# Antibody mutations against thiosulfate sulfurtransferase like domain containing 1

The target was thiosulfate sulfurtransferase like domain containing 1, from Tetrapoda.

Target sequence: MSLGWPTRYLHKLLARASSTQAPGIMDRAHVISYKDLKALIASGKAHIVDVRSPEEVANGRIDDSVNIPVADVEEALKMDPETFKMKYIVDKPRLDDENLIFHCQMGRRGAQATETAIKLGYTKARNYAGGYKEWSEKEGK

Starting antibody Fv, numbered sequentially along each chain: VH: EVQLVESGGGLVQPGGSLRLSCAASGFTISNSYMHWVRQAPGKGLEWVARIYPSDSSTNYADSVKGRFTISADTSKNTAYLQMNSLRAEDTAVYYCAREPFTDDGYGPVYWGQGTLVTVSS VL: DIQMTQSPSSLSASVGDRVTITCRASQDIITYLAWYQQKPGKAPKLLIYSASTLESGVPSRFSGSGSGTDFTLTISSLQPEDFATYYCQQLLDWPLTFGQGTKVEIK

In silico complex, binder last:
Amino acid sequence: MSLGWPTRYLHKLLARASSTQAPGIMDRAHVISYKDLKALIASGKAHIVDVRSPEEVANGRIDDSVNIPVADVEEALKMDPETFKMKYIVDKPRLDDENLIFHCQMGRRGAQATETAIKLGYTKARNYAGGYKEWSEKEGK
Amino acid sequence: EVQLVESGGGLVQPGGSLRLSCAASGFTISNSYMHWVRQAPGKGLEWVARIYPSDSSTNYADSVKGRFTISADTSKNTAYLQMNSLRAEDTAVYYCAREPFTDDGYGPVYWGQGTLVTVSS
Amino acid sequence: DIQMTQSPSSLSASVGDRVTITCRASQDIITYLAWYQQKPGKAPKLLIYSASTLESGVPSRFSGSGSGTDFTLTISSLQPEDFATYYCQQLLDWPLTFGQGTKVEIK
């Protein structure tokens, strides 16, 4: 009695594994909801990078976030840990950090930052896709 | 003032290649997503590819992966779509579109006029 | 891939009518949805982004609503220049899929 596995299904999985592109930045594995982000912050584990402009951050931010504008993210993540800490005052994230979260105003810049981080080896980076727009609305700001 | 001008479309046989260009003015492409979107005659819109020129990151529709390559030359303020192994189903008007990177909820906002690619024997 | 289904595929309406077009996503896309208008021989024009935010220069008779999987474009009082094809597009995940379009025709 043979097990009848669909060959087409296996080809689909292999094709995805062989892609030279970074994983989709809006992939569910790389997105975090408002509810889950709020819980992560409450547990003290969140490492939040706000990739908006300094002007946007000056008008409101998620508490304890670090501002690294999206155009600077690749250079920032390539810095040695000492240089990163001197510039951004927080420790550079580890490559295996499960709690590295990028966000912007409405999700697109955060998605790009997440993709950039994944290409550099931060394979568990996530985008808070609702962004500061959602955050401020739900927090009553 | 933002303008996108596509060129390079034409008639090509199946299996052939074309390179589309999207010359941009009124903004610097390094601070945008640049997209290609196509529309087959009488059909709807199909997103094809995007590039973030600042770090050259790209994504593609499954229908074109491995055959099409999006690229950008920031010194010429121009995006490109290299199309190889063309098929009849690639026949479409190809639009270049800009998604501004200063506001991040938009999608493609500014569109070129489109350039027609016909793949036929 | 996230599938986007528009309804109806086409409709006929008179000037002054209220027109409603719906778009359904195959999975939760939060508010990552845009609406476009396209006239024959022209490139698409962005009307609404982030599900409900009106693009600059777009008349206030256009509005968008919804979140999650169900979204609506409404034209409160149809004008002669509104006869066109309308598309939704999800912006959550690659590929950034469009709906199949809704053609709005003069009655």

All structures and effects on binding were computed rather than measured, with each verdict resting on a prediction model's assessment of the interface.

## The base of CDR-H3

The first variant carried heavy-chain P108I, at a CDR-H3 position with no lasting target contact. Predicted affinity increased over the starting design, and this variant became the baseline, the design on which further mutations were made and against which they were judged. The isoleucine made no steady contact either. However, heavy-chain Y33 and F101 now packed against target R108, and heavy-chain Y106 hydrogen-bonded to the backbone of target G107, while light-chain Y32 lost its hold on target M106. Removing the proline's backbone constraint may have let the loop settle differently.

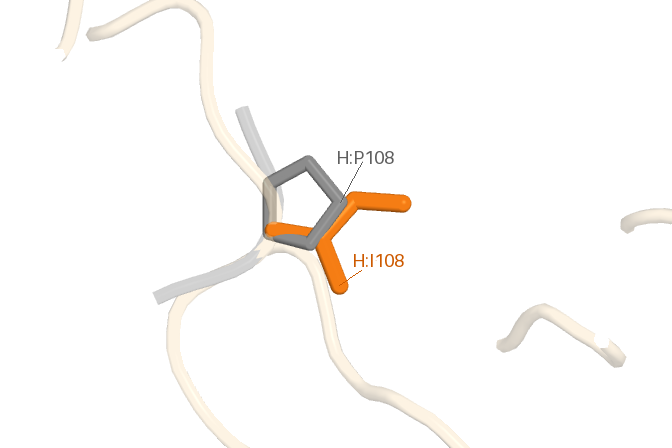
Heavy-chain P108I, with the old side chain in gray and the new one in orange; target residues, blue in these close-ups, are too distant to appear here. Only one of the repeated predictions is pictured each time, with dashes for its possible hydrogen bonds; some don't hold up in repeat predictions, and the text doesn't count them.

## The loops around target Q112, R108 and M26

Heavy-chain Y52G was paired with light-chain L92I. The CDR-H2 tyrosine had packed against target Q112, and the CDR-L3 leucine had grazed target M26. The variant ranked far worse, and no reliable binding pose emerged. Glycine probably left a gap beside Q112, although the isoleucine could also have contributed.

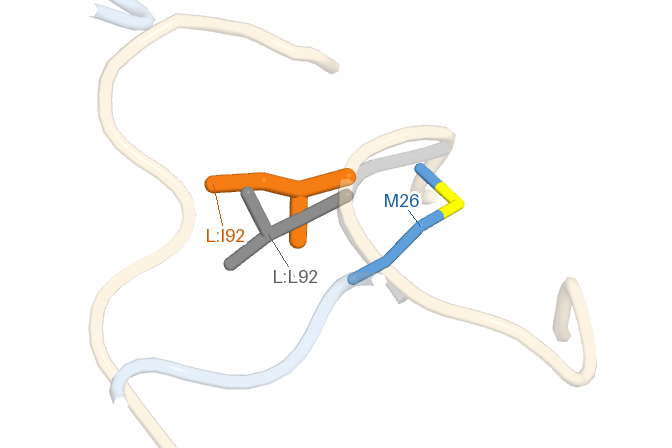
Light-chain L92I near target M26, with the variant superimposed on the baseline pose.

Heavy-chain F101Y and G105Y placed two tyrosines in CDR-H3. F101 had rested against target V70, R108, R109 and Q112, whereas G105 had only brushed M106 and R108. Predicted affinity fell steeply, and the complex could not be modelled with confidence. Either an added hydroxyl at 101 or a ring in place of glycine might have crowded the loop.

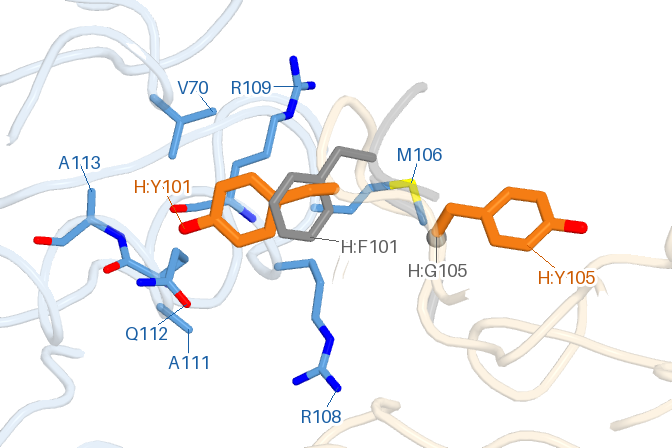
Heavy-chain F101Y and G105Y superimposed on the baseline pose, among target residues including V70, M106, R108, R109 and Q112.

Heavy-chain N59D altered a CDR-H2 residue in slight contact with target Q21, A22 and E115. The predicted effect was strongly negative, with no dependable pose. Aspartate is nearly the same shape as asparagine, so a new negative charge near E115 was a plausible cause.

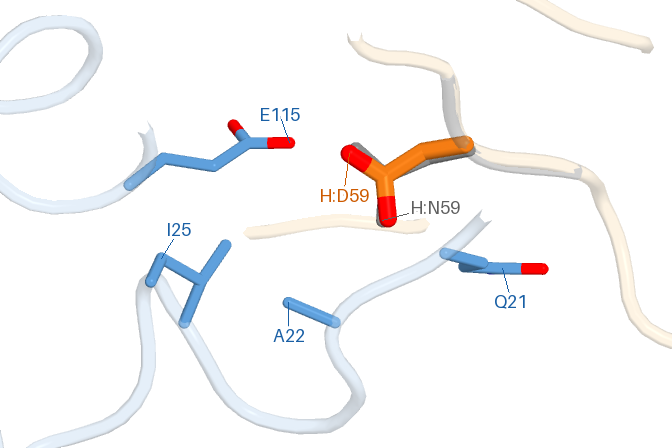
Heavy-chain N59D overlaid on the baseline pose beside target Q21, A22, I25 and E115.

Another variant combined heavy-chain Y52H with light-chain L92M, again replacing the residues against target Q112 and near M26. It was expected to be a much weaker binder, and its placement on the target was uncertain. The smaller, more polar histidine ring may have covered Q112 poorly, but its effect could not be separated from that of methionine.

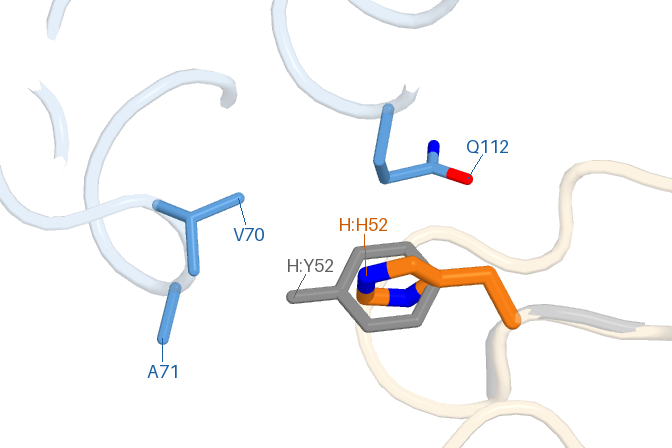
Heavy-chain Y52H near target V70, A71 and Q112, shown in the baseline pose.

Heavy-chain Y52L, at the Q112 contact, came with light-chain Y32D in CDR-L1, where the tyrosine had hydrogen-bonded to the backbone of target A129. This pair ranked far below the baseline and yielded no trustworthy pose. Leucine lacks a flat aromatic face, and aspartate is short and charged, so either contact could have suffered.

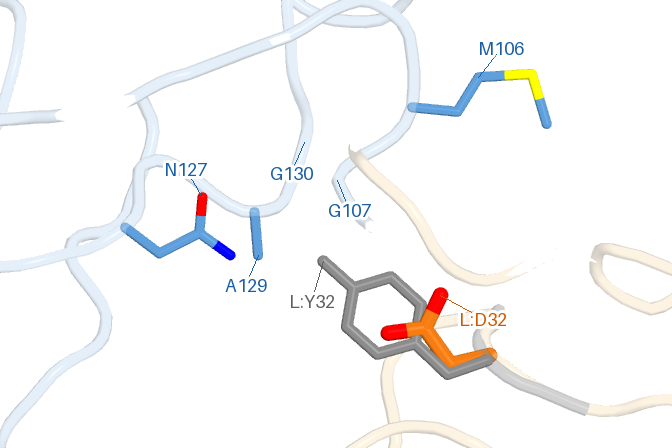
Light-chain Y32D superimposed on the baseline pose, near target residues including M106, G107 and A129.

Heavy-chain N59Q lengthened the side chain near target Q21, A22 and E115, while heavy-chain E99D shortened the CDR-H3 residue that had formed a salt bridge with target R108. Predicted affinity decreased sharply, and no convincing complex was found. Aspartate kept the charge but may not have reached R108. Since glutamine is neutral, the repulsion proposed for N59D could not apply, and position 59 might also have been sensitive to shape.

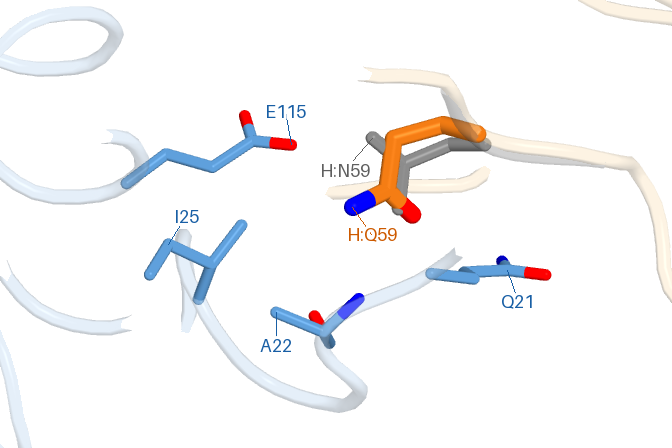
Heavy-chain N59Q beside target Q21, A22, I25 and E115, overlaid on the baseline pose.

Heavy-chain F101Y was then combined with light-chain Y32F. This added a hydroxyl to the ring lying against target V70, R108, R109 and Q112, and removed one from the residue bonded to the A129 backbone. The predicted effect was severely negative, leaving the pose unresolved. Phenylalanine cannot make a side-chain hydrogen bond, but F101Y was also suspect, having now appeared in two poorly ranked variants.

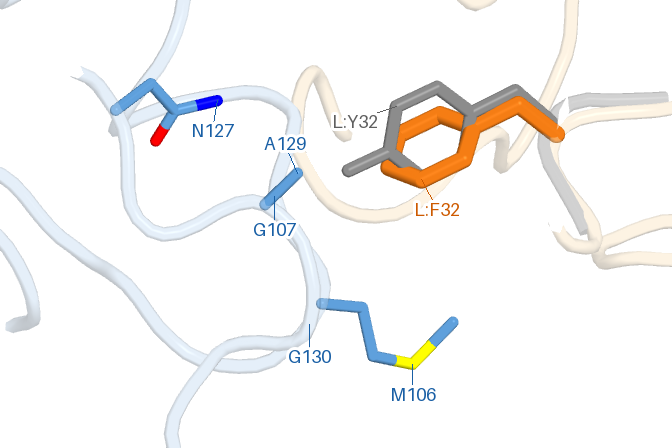
Light-chain Y32F in the baseline pose, near target residues including M106, G107 and A129.

Heavy-chain G105V and light-chain L92M changed two marginal contacts, the first with target M106 and R108 and the second with M26. The variant ranked much worse and could not be placed reliably. Together with G105Y, this suggested that CDR-H3 needed the small size or flexibility of glycine, though neither mutation was tested alone.

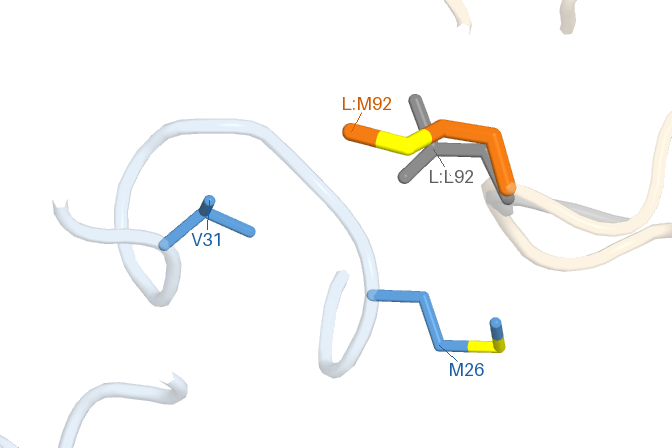
Light-chain L92M near target M26 and V31, superimposed on the baseline pose.

Heavy-chain Y52F and F101L changed the ring against target Q112 and the ring spanning V70, R108, R109 and Q112. Predicted affinity increased, and both mutations entered the baseline. The pose shifted: F52 packed against V70 as well as Q112, while L101 packed only against R109. Heavy-chain S54 gained packing with target A71 and heavy-chain D55 with T116, whereas heavy-chain Y106 lost its contacts with G107. A nonpolar ring at 52 and a smaller residue at 101 may together have let CDR-H2 sit closer, but neither could be credited individually.

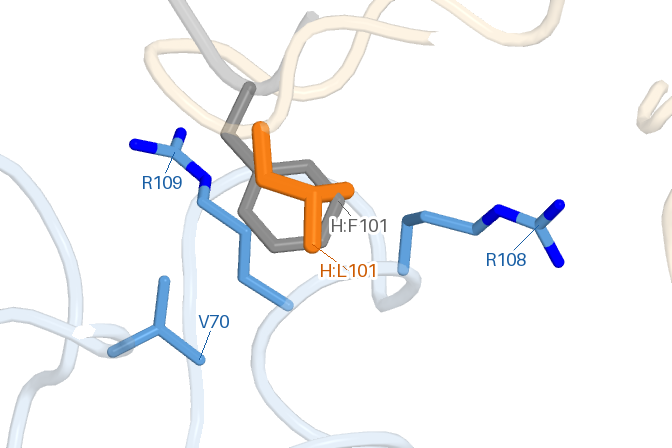
Heavy-chain F101L with target V70, R108 and R109, the earlier binder being overlaid on the new pose.

## The CDR-H2 edge of the interface

Heavy-chain S57I replaced a serine that had hydrogen-bonded to target Q112 and packed against K119. This variant was expected to be a weaker binder. The isoleucine packed against E115 and K119, and the backbone of heavy-chain D55 gained a hydrogen bond to K119, but the bond from position 57 to Q112 disappeared. On this polar helix face, extra hydrocarbon apparently did not compensate for the lost hydroxyl.

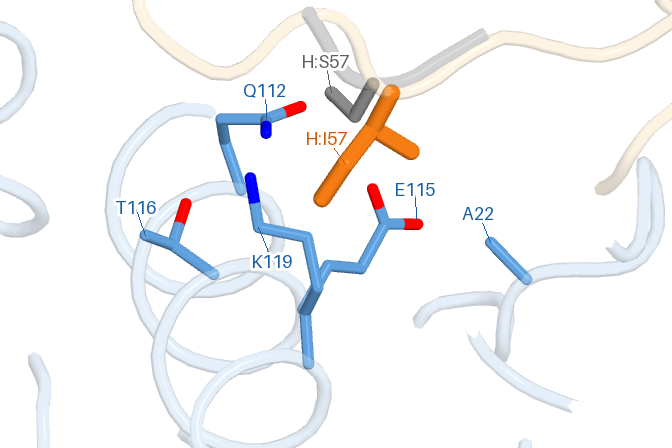
Heavy-chain S57I with target A22, Q112, E115, T116 and K119.

Heavy-chain S30V, in CDR-H1, was paired with heavy-chain D55Y. S30 had lain at the fringe of target A71, while D55 had packed against E74 and T116 and hydrogen-bonded to Q112 and T116. Predicted affinity dropped greatly, with no credible pose. Exchanging a compact hydrogen-bond acceptor for a bulky ring seemed the likelier cause, although valine was not ruled out.

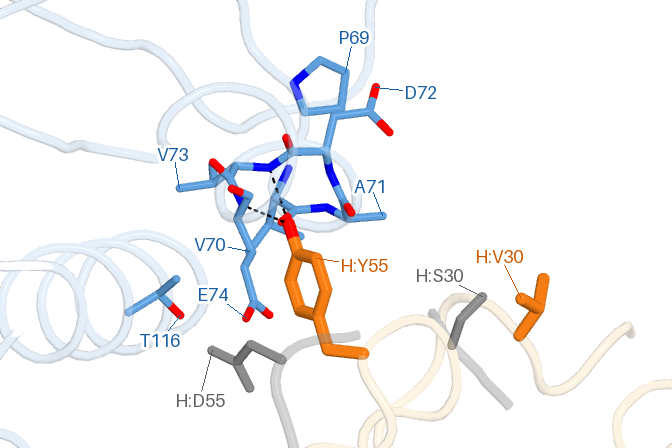
Heavy-chain D55Y and S30V near target residues including V70, A71, E74 and T116.

## CDR-L3 and the heavy-chain periphery

Light-chain L91F enlarged a residue that had packed against target R108 and hydrogen-bonded to it through its own backbone. The variant ranked far worse. The phenylalanine only skimmed I25 and R108, and the hydrogen bond was gone. Light-chain D93 gained contacts with target G24, but heavy-chain D55 lost its packing on T116 and heavy-chain S57 its bond to Q112. The ring probably fitted poorly beside R108, disturbing the heavy chain's seating too.

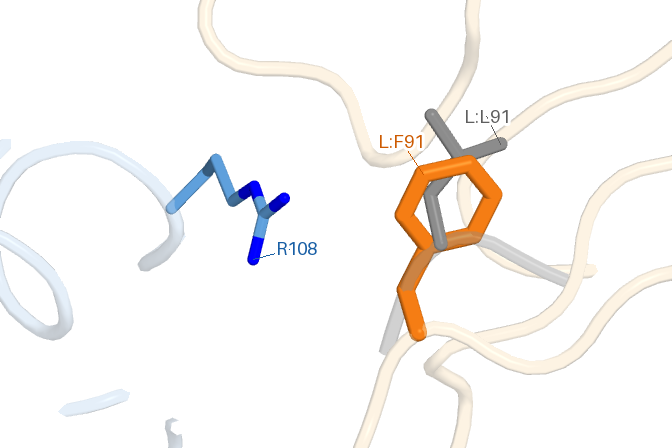
Light-chain L91F beside target R108.

Heavy-chain N31D, at a CDR-H1 position without steady target contact, accompanied light-chain L92P, where leucine had packed against target M26. The predicted effect was positive, and both mutations were carried forward. D31 remained without a stable contact, whereas P92 packed against I25 and M26 and formed a backbone-to-backbone hydrogen bond with I25. Proline may have held CDR-L3 in a suitable shape, which isoleucine and methionine would not enforce, although a contribution from D31 remained possible.

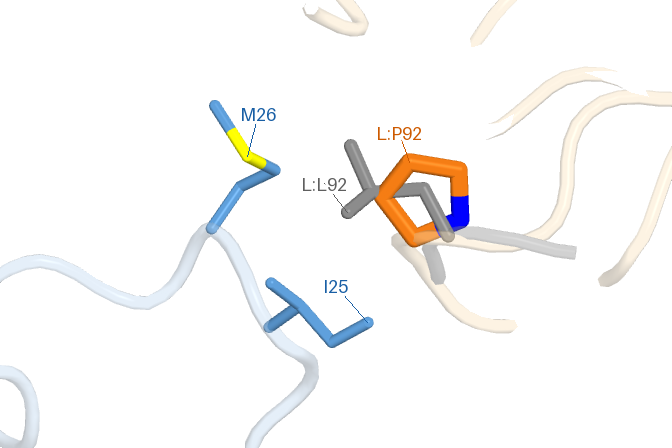
Light-chain L92P with target I25 and M26.

Heavy-chain S56Q and D103H changed residues that had lightly touched target K119 and R109, respectively. The variant was expected to bind much more weakly. Neither new side chain kept a steady contact. Heavy-chain Y33 and E99 gained contacts with target R108, and heavy-chain N59 with A22. However, heavy-chain R50 lost its hydrogen bond to Q112 and salt bridge with E115, and heavy-chain D55 its packing on E74. Removing a negative charge near R109 may have mattered, but the local contacts did not explain these distant losses.

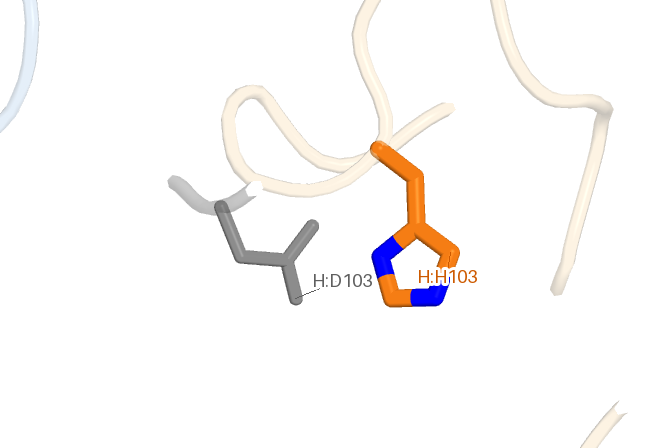
Heavy-chain D103H, with the earlier binder overlaid on the new pose and no target residue near enough to be drawn.

## The resulting interface

The best design carried heavy-chain N31D, Y52F, F101L and P108I and light-chain L92P. It ranked far better than the starting antibody, and its interface was predicted with confidence.

Final sequence: VH: EVQLVESGGGLVQPGGSLRLSCAASGFTISDSYMHWVRQAPGKGLEWVARIFPSDSSTNYADSVKGRFTISADTSKNTAYLQMNSLRAEDTAVYYCAREPLTDDGYGIVYWGQGTLVTVSS VL: DIQMTQSPSSLSASVGDRVTITCRASQDIITYLAWYQQKPGKAPKLLIYSASTLESGVPSRFSGSGSGTDFTLTISSLQPEDFATYYCQQLPDWPLTFGQGTKVEIK

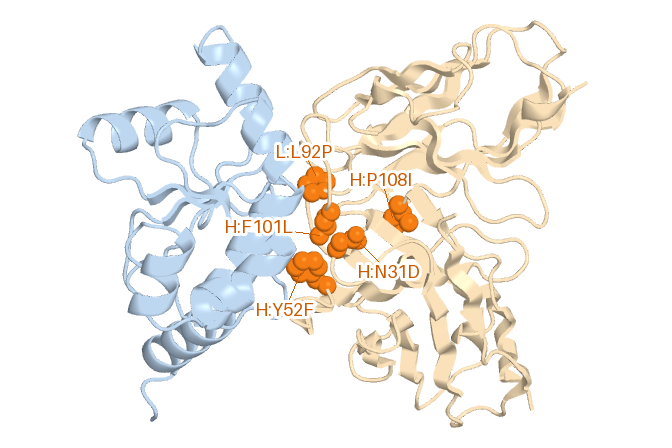
The whole final complex, with the target in pale blue, the binder in pale orange and the side chains that differ from the start as orange spheres.

The predictions favored a binder that surrounded the target helix bearing R108, Q112 and E115. Q112 took hydrogen bonds from heavy-chain Y33, R50, D55 and S57, and R50 also supplied a positive charge opposite E115. R108 was held by the long acidic side chain of heavy-chain E99, by packing from heavy-chain Y33 and Y106, and by the leucine and backbone of light-chain L91.

Around this polar core, the predictions favored well-fitted nonpolar side chains: heavy-chain F52 against V70 and Q112, together with L101 against R109, and light-chain P92, I30 and Y32 against the I25–M26 loop. Away from direct contact, isoleucine was preferred to proline at heavy-chain 108.

The clearest mutations to avoid, each predicted to be harmful alone, were heavy-chain N59D, heavy-chain S57I and light-chain L91F. Evidence from paired mutations argued more tentatively against glycine, histidine or leucine at heavy-chain 52, tyrosine at 101, any enlargement of G105, and replacement of heavy-chain D55, E99 or D103 or of light-chain Y32.